# Greasy Helices, Charged Rim: Fitting a Nanobody to a Helix-Turn-Helix Protein

## The problem this site poses

The target is a sigma factor-like helix-turn-helix DNA-binding protein from Staphylococcus gallinarum; the sequence may be one domain of it. The binder is a nanobody, a single antibody domain that reaches its target mostly through three loops, CDR1, CDR2 and CDR3.

The site sets two demands at once. Its helices offer a greasy, aromatic surface: Leu, Ile, Phe, Tyr and Trp side chains that favor nonpolar partners. Around and between them stand charges, mostly acidic, with an Arg nearby. A binder must bury the first kind of surface without leaving the second kind unpaired.

Every structure here is computed, and every change in binding is a prediction, not a measurement. Residues are numbered sequentially along each chain, not by an antibody scheme.

Target sequence: MQSEDCDFEIVTVDDTIYFNELDTLISSIANDKEYLIFWLISEGRTYEDVGKIFNLSGERIRQIFDGLLEKLP

Starting nanobody: EVQLVESGGGLVQAGGSLGLSCSASGLSSNRIALGWYRQAPGKQREFVARILRGGILDYADTVKGRFTISRDNAKNTVYLQMNSLKPEDTAVYYCSSREGIYLAYWGQGTLVTVSS

Co-folded model of the target and the binder:
């Protein structure tokens, strides 16, 4: 693709493909609850805040999040 | 492709109520969240309320007890009922769909102005 600045088209196409592949990978190793926890923490919520949503301690949320990170290649 | 169209914004007196709606199309069956954010002039966009996968409701502390999010699956529409409105609720309200951890779509926004 010859574009004046590949940044726009690369950002639109390549980032979408990359994020879909990453999302599929995380979905393959996490159940729905773990997936939501991963996303909420990645979004910047605190472990304690996410714990309130799922009725778990912040420490338990941290353990789940860290456990998922260890499973990522 | 995901398309989100907000409506229902307007001018309302403090203490009043206003309902927003968001017509959504192209949503995946596995989307993470669908809901509302808002941005006041000169401030960062902030989370308001959203429906997470599995039907879990998530509200910002600043709106809890005053705002109610709901969804009509038959119409692919998400609603935000806003009660006991305050001038600090004045903002552009955006419908947003989180389709993946790194992928979100946004509507164009609808302005809500709360006058004293």

In the starting model, the binder's Ile32 (CDR1), Leu52 (CDR2) and Ile101 (CDR3) lie on the target's Tyr35, Leu36 and Trp39 region. The binder's Arg50 pairs with the target's Glu43, its Arg53 with Asp32, and its Asp58 with Arg45.

## CDR2 over Leu36 and Trp39

What happens if a greasy CDR2 contact becomes a charged one? The edit is L52R. In the starting design, the binder's Leu52 packs against the target's Leu36 and Trp39.

Result: This design is far less likely to bind, by the model, and the starting design remains the running best. No dependable pose emerges, so there are no new contacts to read. A likely reason is that a positive charge is a poor replacement for a nonpolar side chain against Leu36 and Trp39.

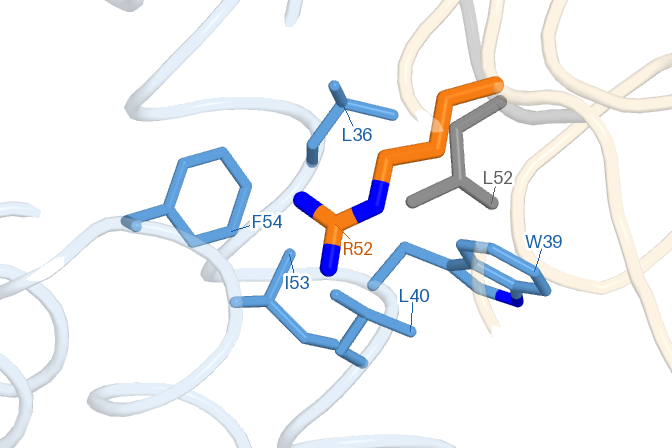
L52R, with the old side chain gray, the new one orange and the target's residues, including Leu36 and Trp39, blue; the variant is laid onto the earlier pose. Only one of the repeated predictions is pictured each time, with dashes for its possible hydrogen bonds; the text follows the consensus of the predictions, so the two can differ.

## CDR1 and CDR3 on the aromatic patch

Can larger, aromatic side chains use this surface differently from isoleucine? Two edits come together, I32W and I101F. The binder's Ile32 packs on the target's Tyr35 and Trp39; its Ile101 packs on Ile26, Tyr35, Phe38 and Trp39, with a backbone hydrogen bond to Asp23.

Result: By the model, the pair is more likely to bind, and it becomes the running best. The pose shifts. Trp32 now packs on the target's Asp32, Tyr35 and Leu36 and hydrogen-bonds to Tyr35, while Phe101 adds Leu22 to its greasy neighbors. The binder's Arg53 gives up packing on Tyr35 and Leu36. Broader aromatic surface probably helps, but the two edits can't be credited separately.

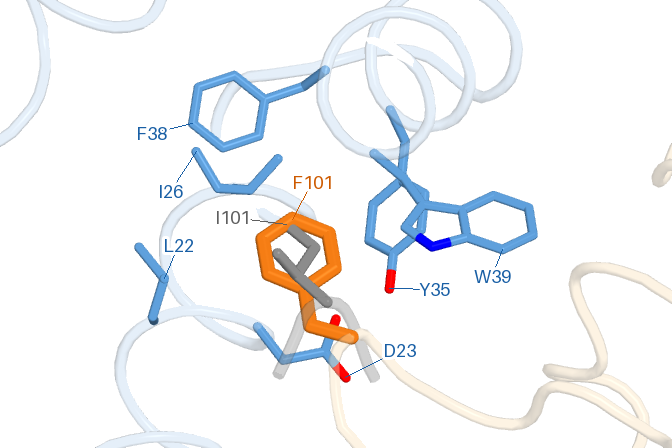
I101F beside the target's Leu22, Asp23, Ile26, Tyr35, Phe38 and Trp39.

Does the small CDR1 residue next door tolerate a negative charge? The edit is A33D. The binder's Ala33 packs on the target's Trp39.

Result: The model rates this design far less likely to bind, and the running best stands. It gives no trustworthy pose. Asp is charged where Ala was small and nonpolar, which probably suits the face of Trp39 badly.

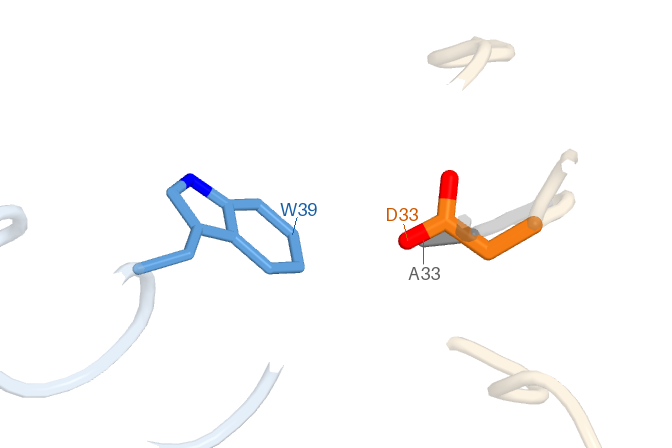
A33D at the target's Trp39, with the variant laid onto the earlier pose.

## The acidic corner at Asp23

What can a long, positive side chain do where there was almost none? The edit is G100K. The binder's Gly100, in CDR3, makes only slight contact with the target's Asp23 and Tyr35.

Result: This design is more likely to bind, by the model, and replaces the running best. Lys100 packs on the target's Asp23 and forms a salt bridge with it. The pose also shifts: the binder's Phe101 gains Phe19 and its Tyr102 gains Asn20, while Trp32 loses its hydrogen bond to Tyr35. Opposite charges meeting at Asp23 are the likeliest reason.

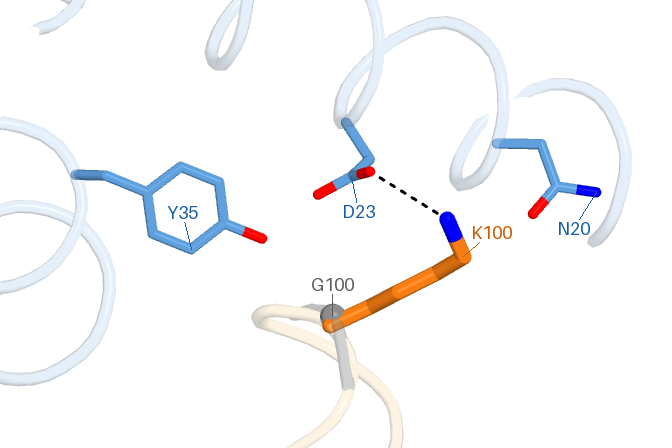
G100K near the target's Asn20, Asp23 and Tyr35.

## The CDR2 edge at Arg45

Is a neutral polar side chain enough beside a target arginine? The edit is D58Q. In the running best, the binder's Asp58 forms a salt bridge with the target's Arg45 and packs on Ile53.

Result: It is less likely to bind, by the model, so the edit is not kept. Gln58 still packs on Ile53, but the salt bridge is gone; elsewhere, the binder's Tyr102 gains packing on Asp23. Gln carries no charge to answer Arg45, which plausibly accounts for the drop.

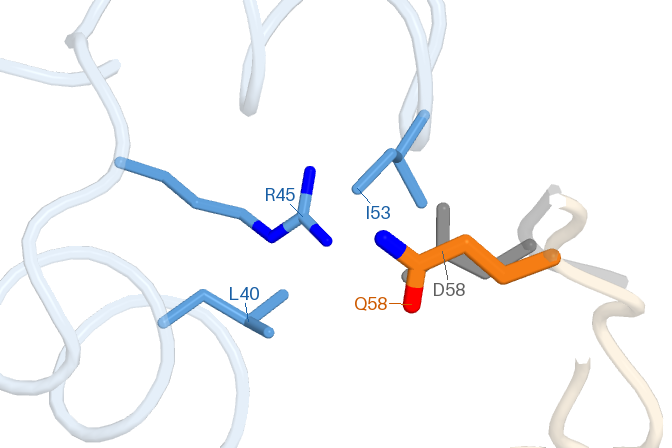
D58Q beside the target's Leu40, Arg45 and Ile53.

## The pocket around CDR3 position 101

In the running best, the binder's Phe101 packs among the target's Phe8, Phe19, Leu22, Asp23, Ile26, Tyr35, Phe38 and Trp39, and its backbone hydrogen-bonds to Tyr35. The next designs all change this residue.

What if the pocket receives an acid while a CDR2 charge is removed? The edits are R50Y and F101D. The binder's Arg50 packs on the target's Trp39 and pairs with Glu43, though it sits close to the like-charged Arg45.

Result: The model makes this design far less likely to bind; the running best is unchanged. No reliable pose is found. A charged Asp among so many nonpolar side chains is a probable problem, but losing Arg50's charge may matter too.

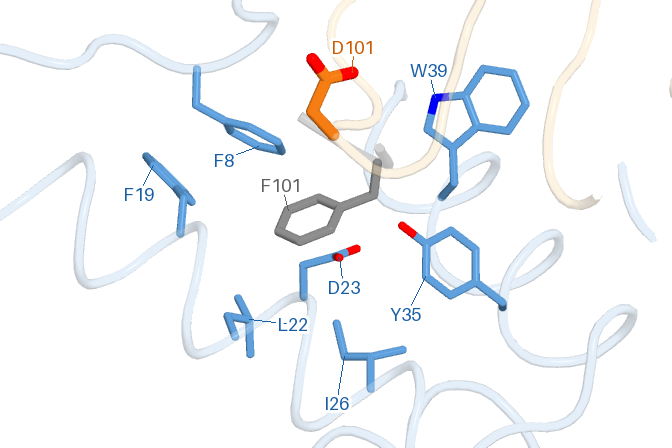
F101D among the target's Phe8, Phe19, Leu22, Asp23, Ile26, Tyr35 and Trp39, with the variant laid onto the earlier pose.

Can two aromatic residues be swapped for other aromatics? The edits are W32F and F101Y. The binder's Trp32 packs on the target's Asp32, Tyr35 and Leu36.

Result: Far less likely to bind, by the model, and set aside. The pose shifts. Phe32 packs on Tyr35, Leu36 and Trp39, but Tyr101 leaves the greasy pocket for Thr24 and Ser27, with backbone hydrogen bonds to Asp23 and Ser27. The binder's Lys100 trades Asp23 for Asp32. Tyr's added hydroxyl may fit the nonpolar pocket poorly, though the paired edit clouds the cause.

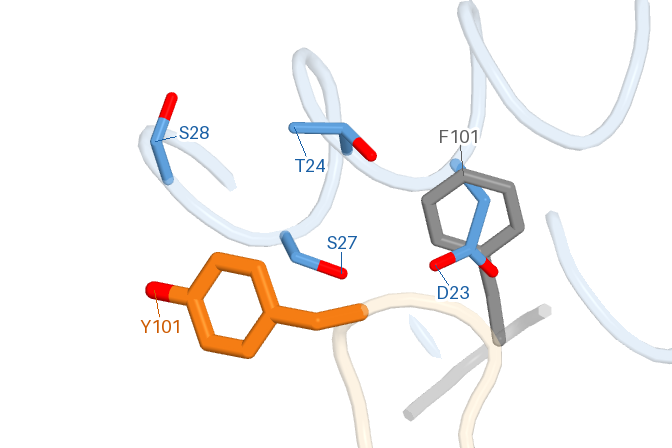
F101Y near the target's Asp23, Thr24, Ser27 and Ser28, with the old binder laid onto the new pose.

Could a lysine reach through the pocket to something polar? The edit is F101K, alone.

Result: By the model, binding becomes far less likely, and the running best holds. Lys101 packs only on the target's Trp39 and Ser42. The binder's Arg50 no longer packs on Trp39, and Lys100 loses its salt bridge with Asp23. A positive charge is probably costly to bury among these nonpolar side chains.

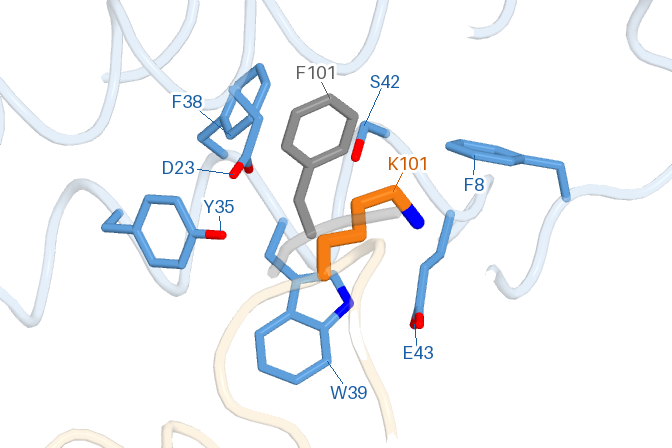
F101K with the target's Phe8, Asp23, Tyr35, Phe38, Trp39, Ser42 and Glu43.

How does tyrosine fare here with Trp32 left in place? The edits are F101Y and Y105T. The binder's Tyr105 packs on the target's Glu4.

Result: This version too is far less likely to bind, by the model, and is not carried forward. After a shift in pose, Tyr101 packs only on Trp39 and Thr105 has no lasting contact, while Tyr102 gains Asp23. The extra hydroxyl at 101 is again a plausible burden, but the lost Tyr105 contact could contribute.

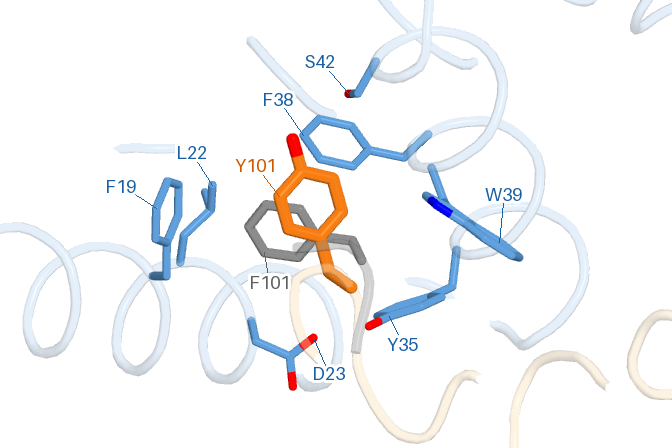
F101Y with the target's Phe19, Leu22, Asp23, Tyr35, Phe38, Trp39 and Ser42.

What about a small, uncharged polar residue in the pocket, with a greasy one at position 50? The edits are R50L and F101N.

Result: The model again sees a design far less likely to bind, and the running best stays. It offers no pose worth interpreting. Asn is polar and smaller than Phe, so it probably fills the pocket poorly; the loss of Arg50's charge can't be separated from that.

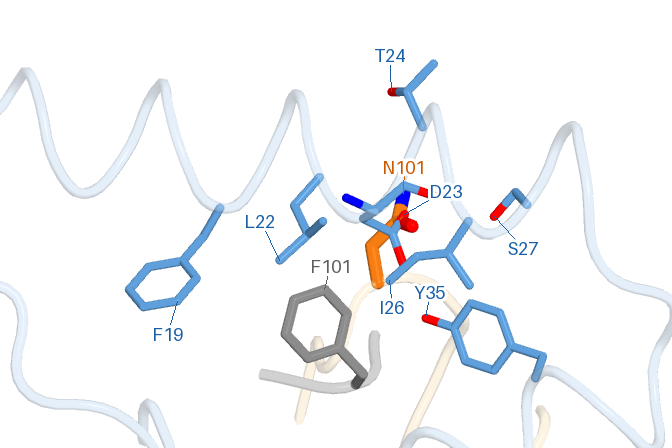
F101N near the target's Phe19, Leu22, Asp23, Thr24, Ile26, Ser27 and Tyr35, with the variant laid onto the earlier pose.

## CDR3 along the target's strand, and the pocket again

Does it matter which small residue sits where CDR3 runs beside the target's strand? The edit is A104G. The binder's Ala104 shares a backbone-to-backbone hydrogen bond with the target's Asp5.

Result: It is less likely to bind, by the model, and the edit is dropped. Gly104 keeps no steady contact with the target, though Tyr102 gains packing on Asp23. Glycine is more flexible than alanine, which may make the backbone bond harder to hold.

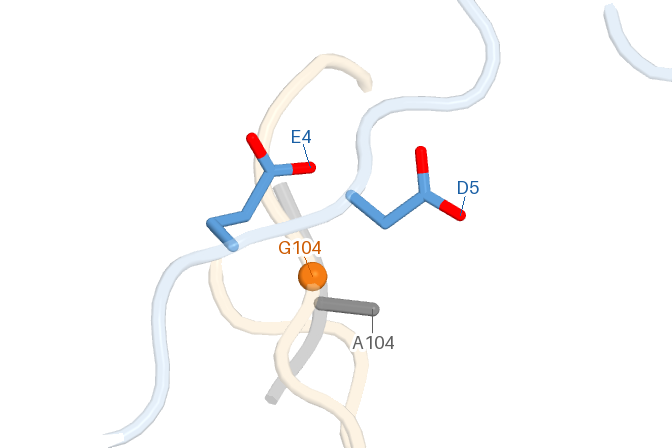
A104G beside the target's Glu4 and Asp5.

Is being nonpolar sufficient at position 101? The edit is F101V, which keeps the greasy character but shortens the side chain.

Result: This design is far less likely to bind, by the model, leaving the running best in place. Val101 packs only on the target's Tyr35 and Trp39, and Lys100 loses both its packing and its salt bridge at Asp23. Val is probably too small to cover what Phe covers.

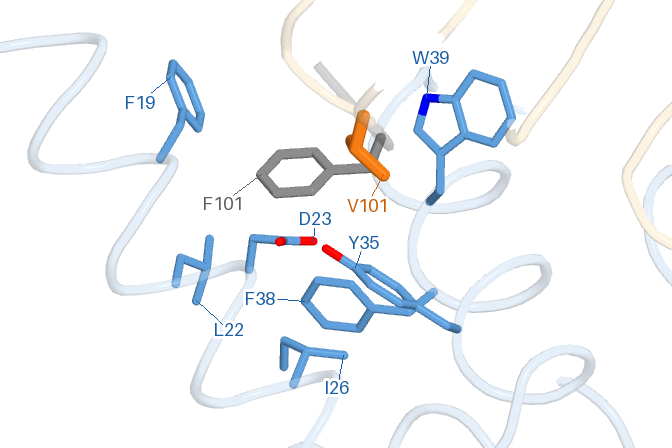
F101V among the target's Phe19, Leu22, Asp23, Ile26, Tyr35, Phe38 and Trp39.

What if a larger aliphatic fills the pocket while the neighboring charge is removed? The edits are K100S and F101I.

Result: The model finds the pair less likely to bind, so neither edit is kept. Ser100 still packs on the target's Asp23 but has no salt bridge. Ile101 keeps the backbone hydrogen bond to Tyr35 and packs on Tyr35, Phe38 and Trp39, a shorter list than Phe101's. Lost charge pairing and lost greasy contact both fit the result, and their shares are unknown.

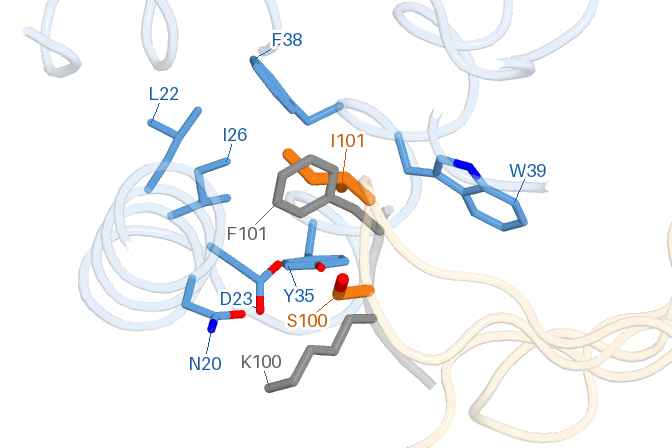
F101I and K100S near the target's Asn20, Leu22, Asp23, Ile26, Tyr35, Phe38 and Trp39.

## CDR1 against Trp39, and CDR3 near Phe19

Would a longer nonpolar side chain get more from Trp39? The edit is A33M. The binder's Ala33 packs on that residue in the running best.

Result: Far less likely to bind, by the model; the running best remains. The pose shifts, Met33 only grazes the target's Leu36, and Trp32 loses its packing on Asp32, Tyr35 and Leu36. Met is probably too bulky for this spot.

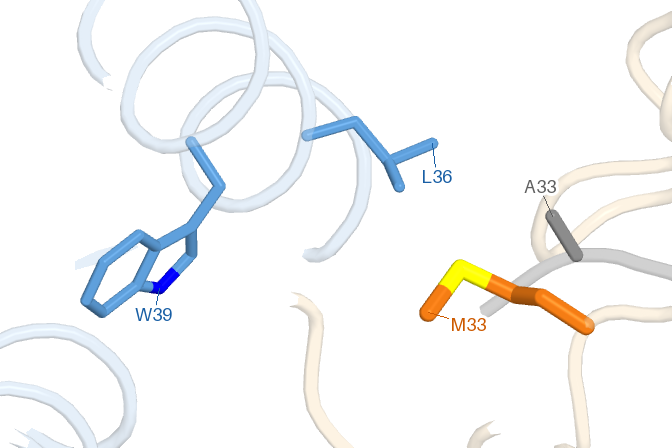
A33M near the target's Leu36 and Trp39.

Can arginine stand in for a tyrosine that both packs and hydrogen-bonds? The edit is Y102R. The binder's Tyr102 packs on the target's Cys6, Phe8, Phe19 and Asn20, hydrogen-bonds to Asn20, and shares a backbone-to-backbone hydrogen bond with Asp7.

Result: By the model this design is less likely to bind, and it goes no further. Arg102 packs only on Phe19, and Lys100 loses its salt bridge with Asp23. Arg lacks Tyr's aromatic ring, a likely handicap beside two phenylalanines.

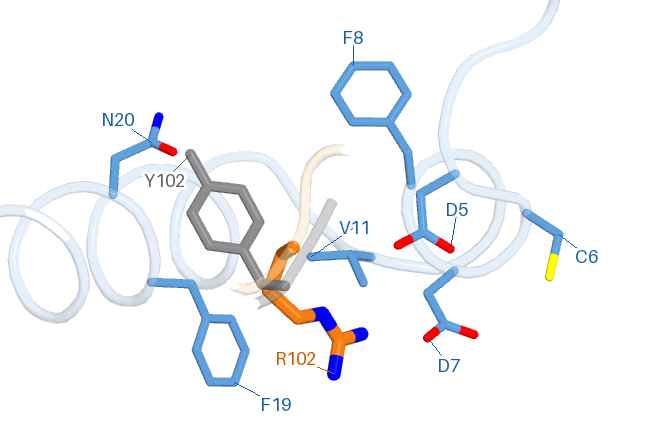
Y102R with the target's Asp5, Cys6, Asp7, Phe8, Val11, Phe19 and Asn20.

What if the same tyrosine becomes aliphatic and its neighbor gains a charge? The edits are Y102I and A104K.

Result: The model judges this pair far less likely to bind, and the running best is untouched. In a shifted pose, Ile102 packs on the target's Thr16 and Phe19, Lys104 has no stable contact, and both Lys100's salt bridge and Phe101's backbone bond to Tyr35 disappear. Ile has neither Tyr's ring nor its hydroxyl, a plausible loss, but A104K may share the blame.

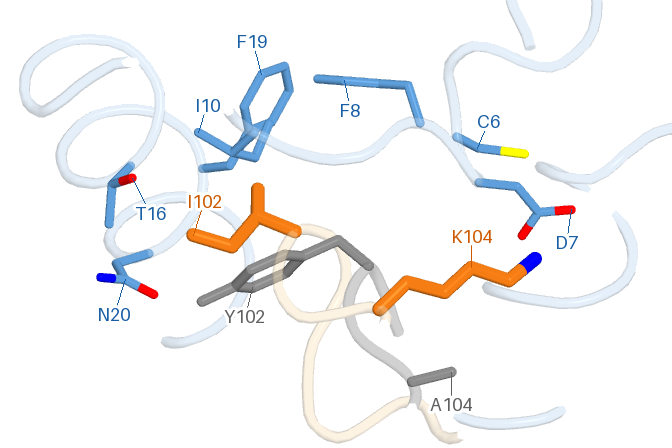
Y102I and A104K with the target's Cys6, Asp7, Phe8, Ile10, Thr16, Phe19 and Asn20.

Does position 33 accept a small polar residue? The edit is A33S.

Result: The design is about as likely to bind as before, by the model, so the running best is retained. Ser33 packs on Trp39 just as Ala33 does. Ser is small and uncharged, which probably explains why little changes.

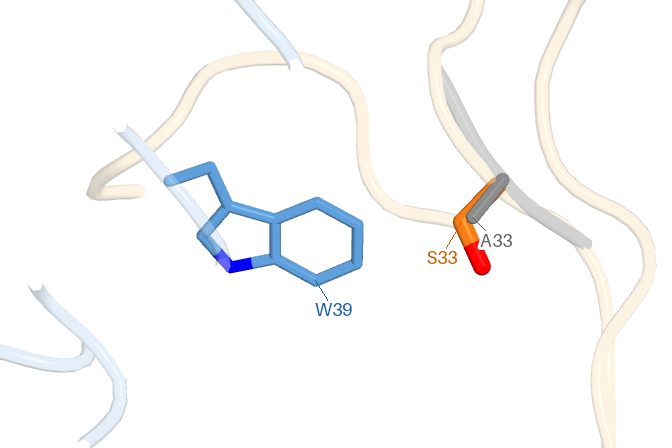
A33S at the target's Trp39.

## The best design

The overall best is the design carrying I32W, I101F and G100K. By the model, it is far more likely to bind than the starting nanobody, with a confidently predicted interface.

Best nanobody: EVQLVESGGGLVQAGGSLGLSCSASGLSSNRWALGWYRQAPGKQREFVARILRGGILDYADTVKGRFTISRDNAKNTVYLQMNSLKPEDTAVYYCSSREKFYLAYWGQGTLVTVSS

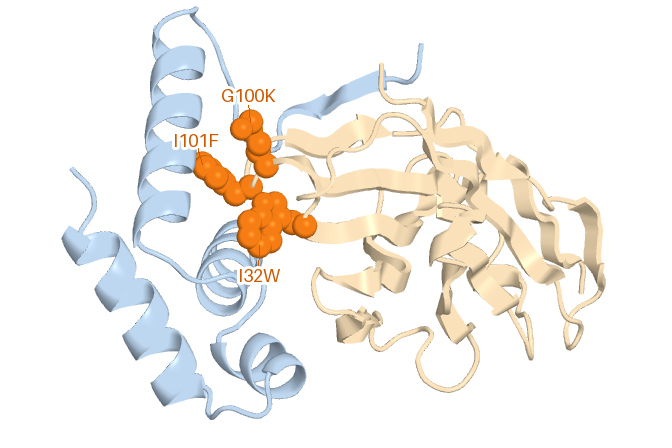
The whole complex, target pale blue and binder pale orange, with the side chains that differ from the start as orange spheres.

## What this target wants from a binder

The predictions favor a large, nonpolar aromatic at CDR3 position 101, set among the target's Leu22, Ile26, Tyr35, Phe38 and Trp39. Phe is the best residue tried. Lys and Val fare far worse on their own; Asp, Asn and Tyr do so alongside other edits, and Ile with K100S falls less steeply. Both charge and lost bulk look worth avoiding.

Beside it, position 100 favors a positive side chain to meet the target's Asp23. Position 102 favors Tyr, which serves Phe8, Phe19 and Asn20 together. At 104, Ala is preferred to Gly for the backbone contact with Asp5.

In CDR1, position 33 wants to stay small and uncharged against Trp39: Ala and Ser are equivalent, while Asp and Met do badly. Trp32 belongs to the best design, but its own contribution is never isolated.

In CDR2, keep Leu52 nonpolar over Leu36 and Trp39, and keep Asp58 acidic to pair with Arg45. Arg50's pairing with Glu43 looks useful, yet it was only changed together with Phe101, so that advice stays tentative.

The general lesson is to match each part of the site in kind: broad greasy surface over the helices, opposite charge at the rim, and small residues where the fit is close.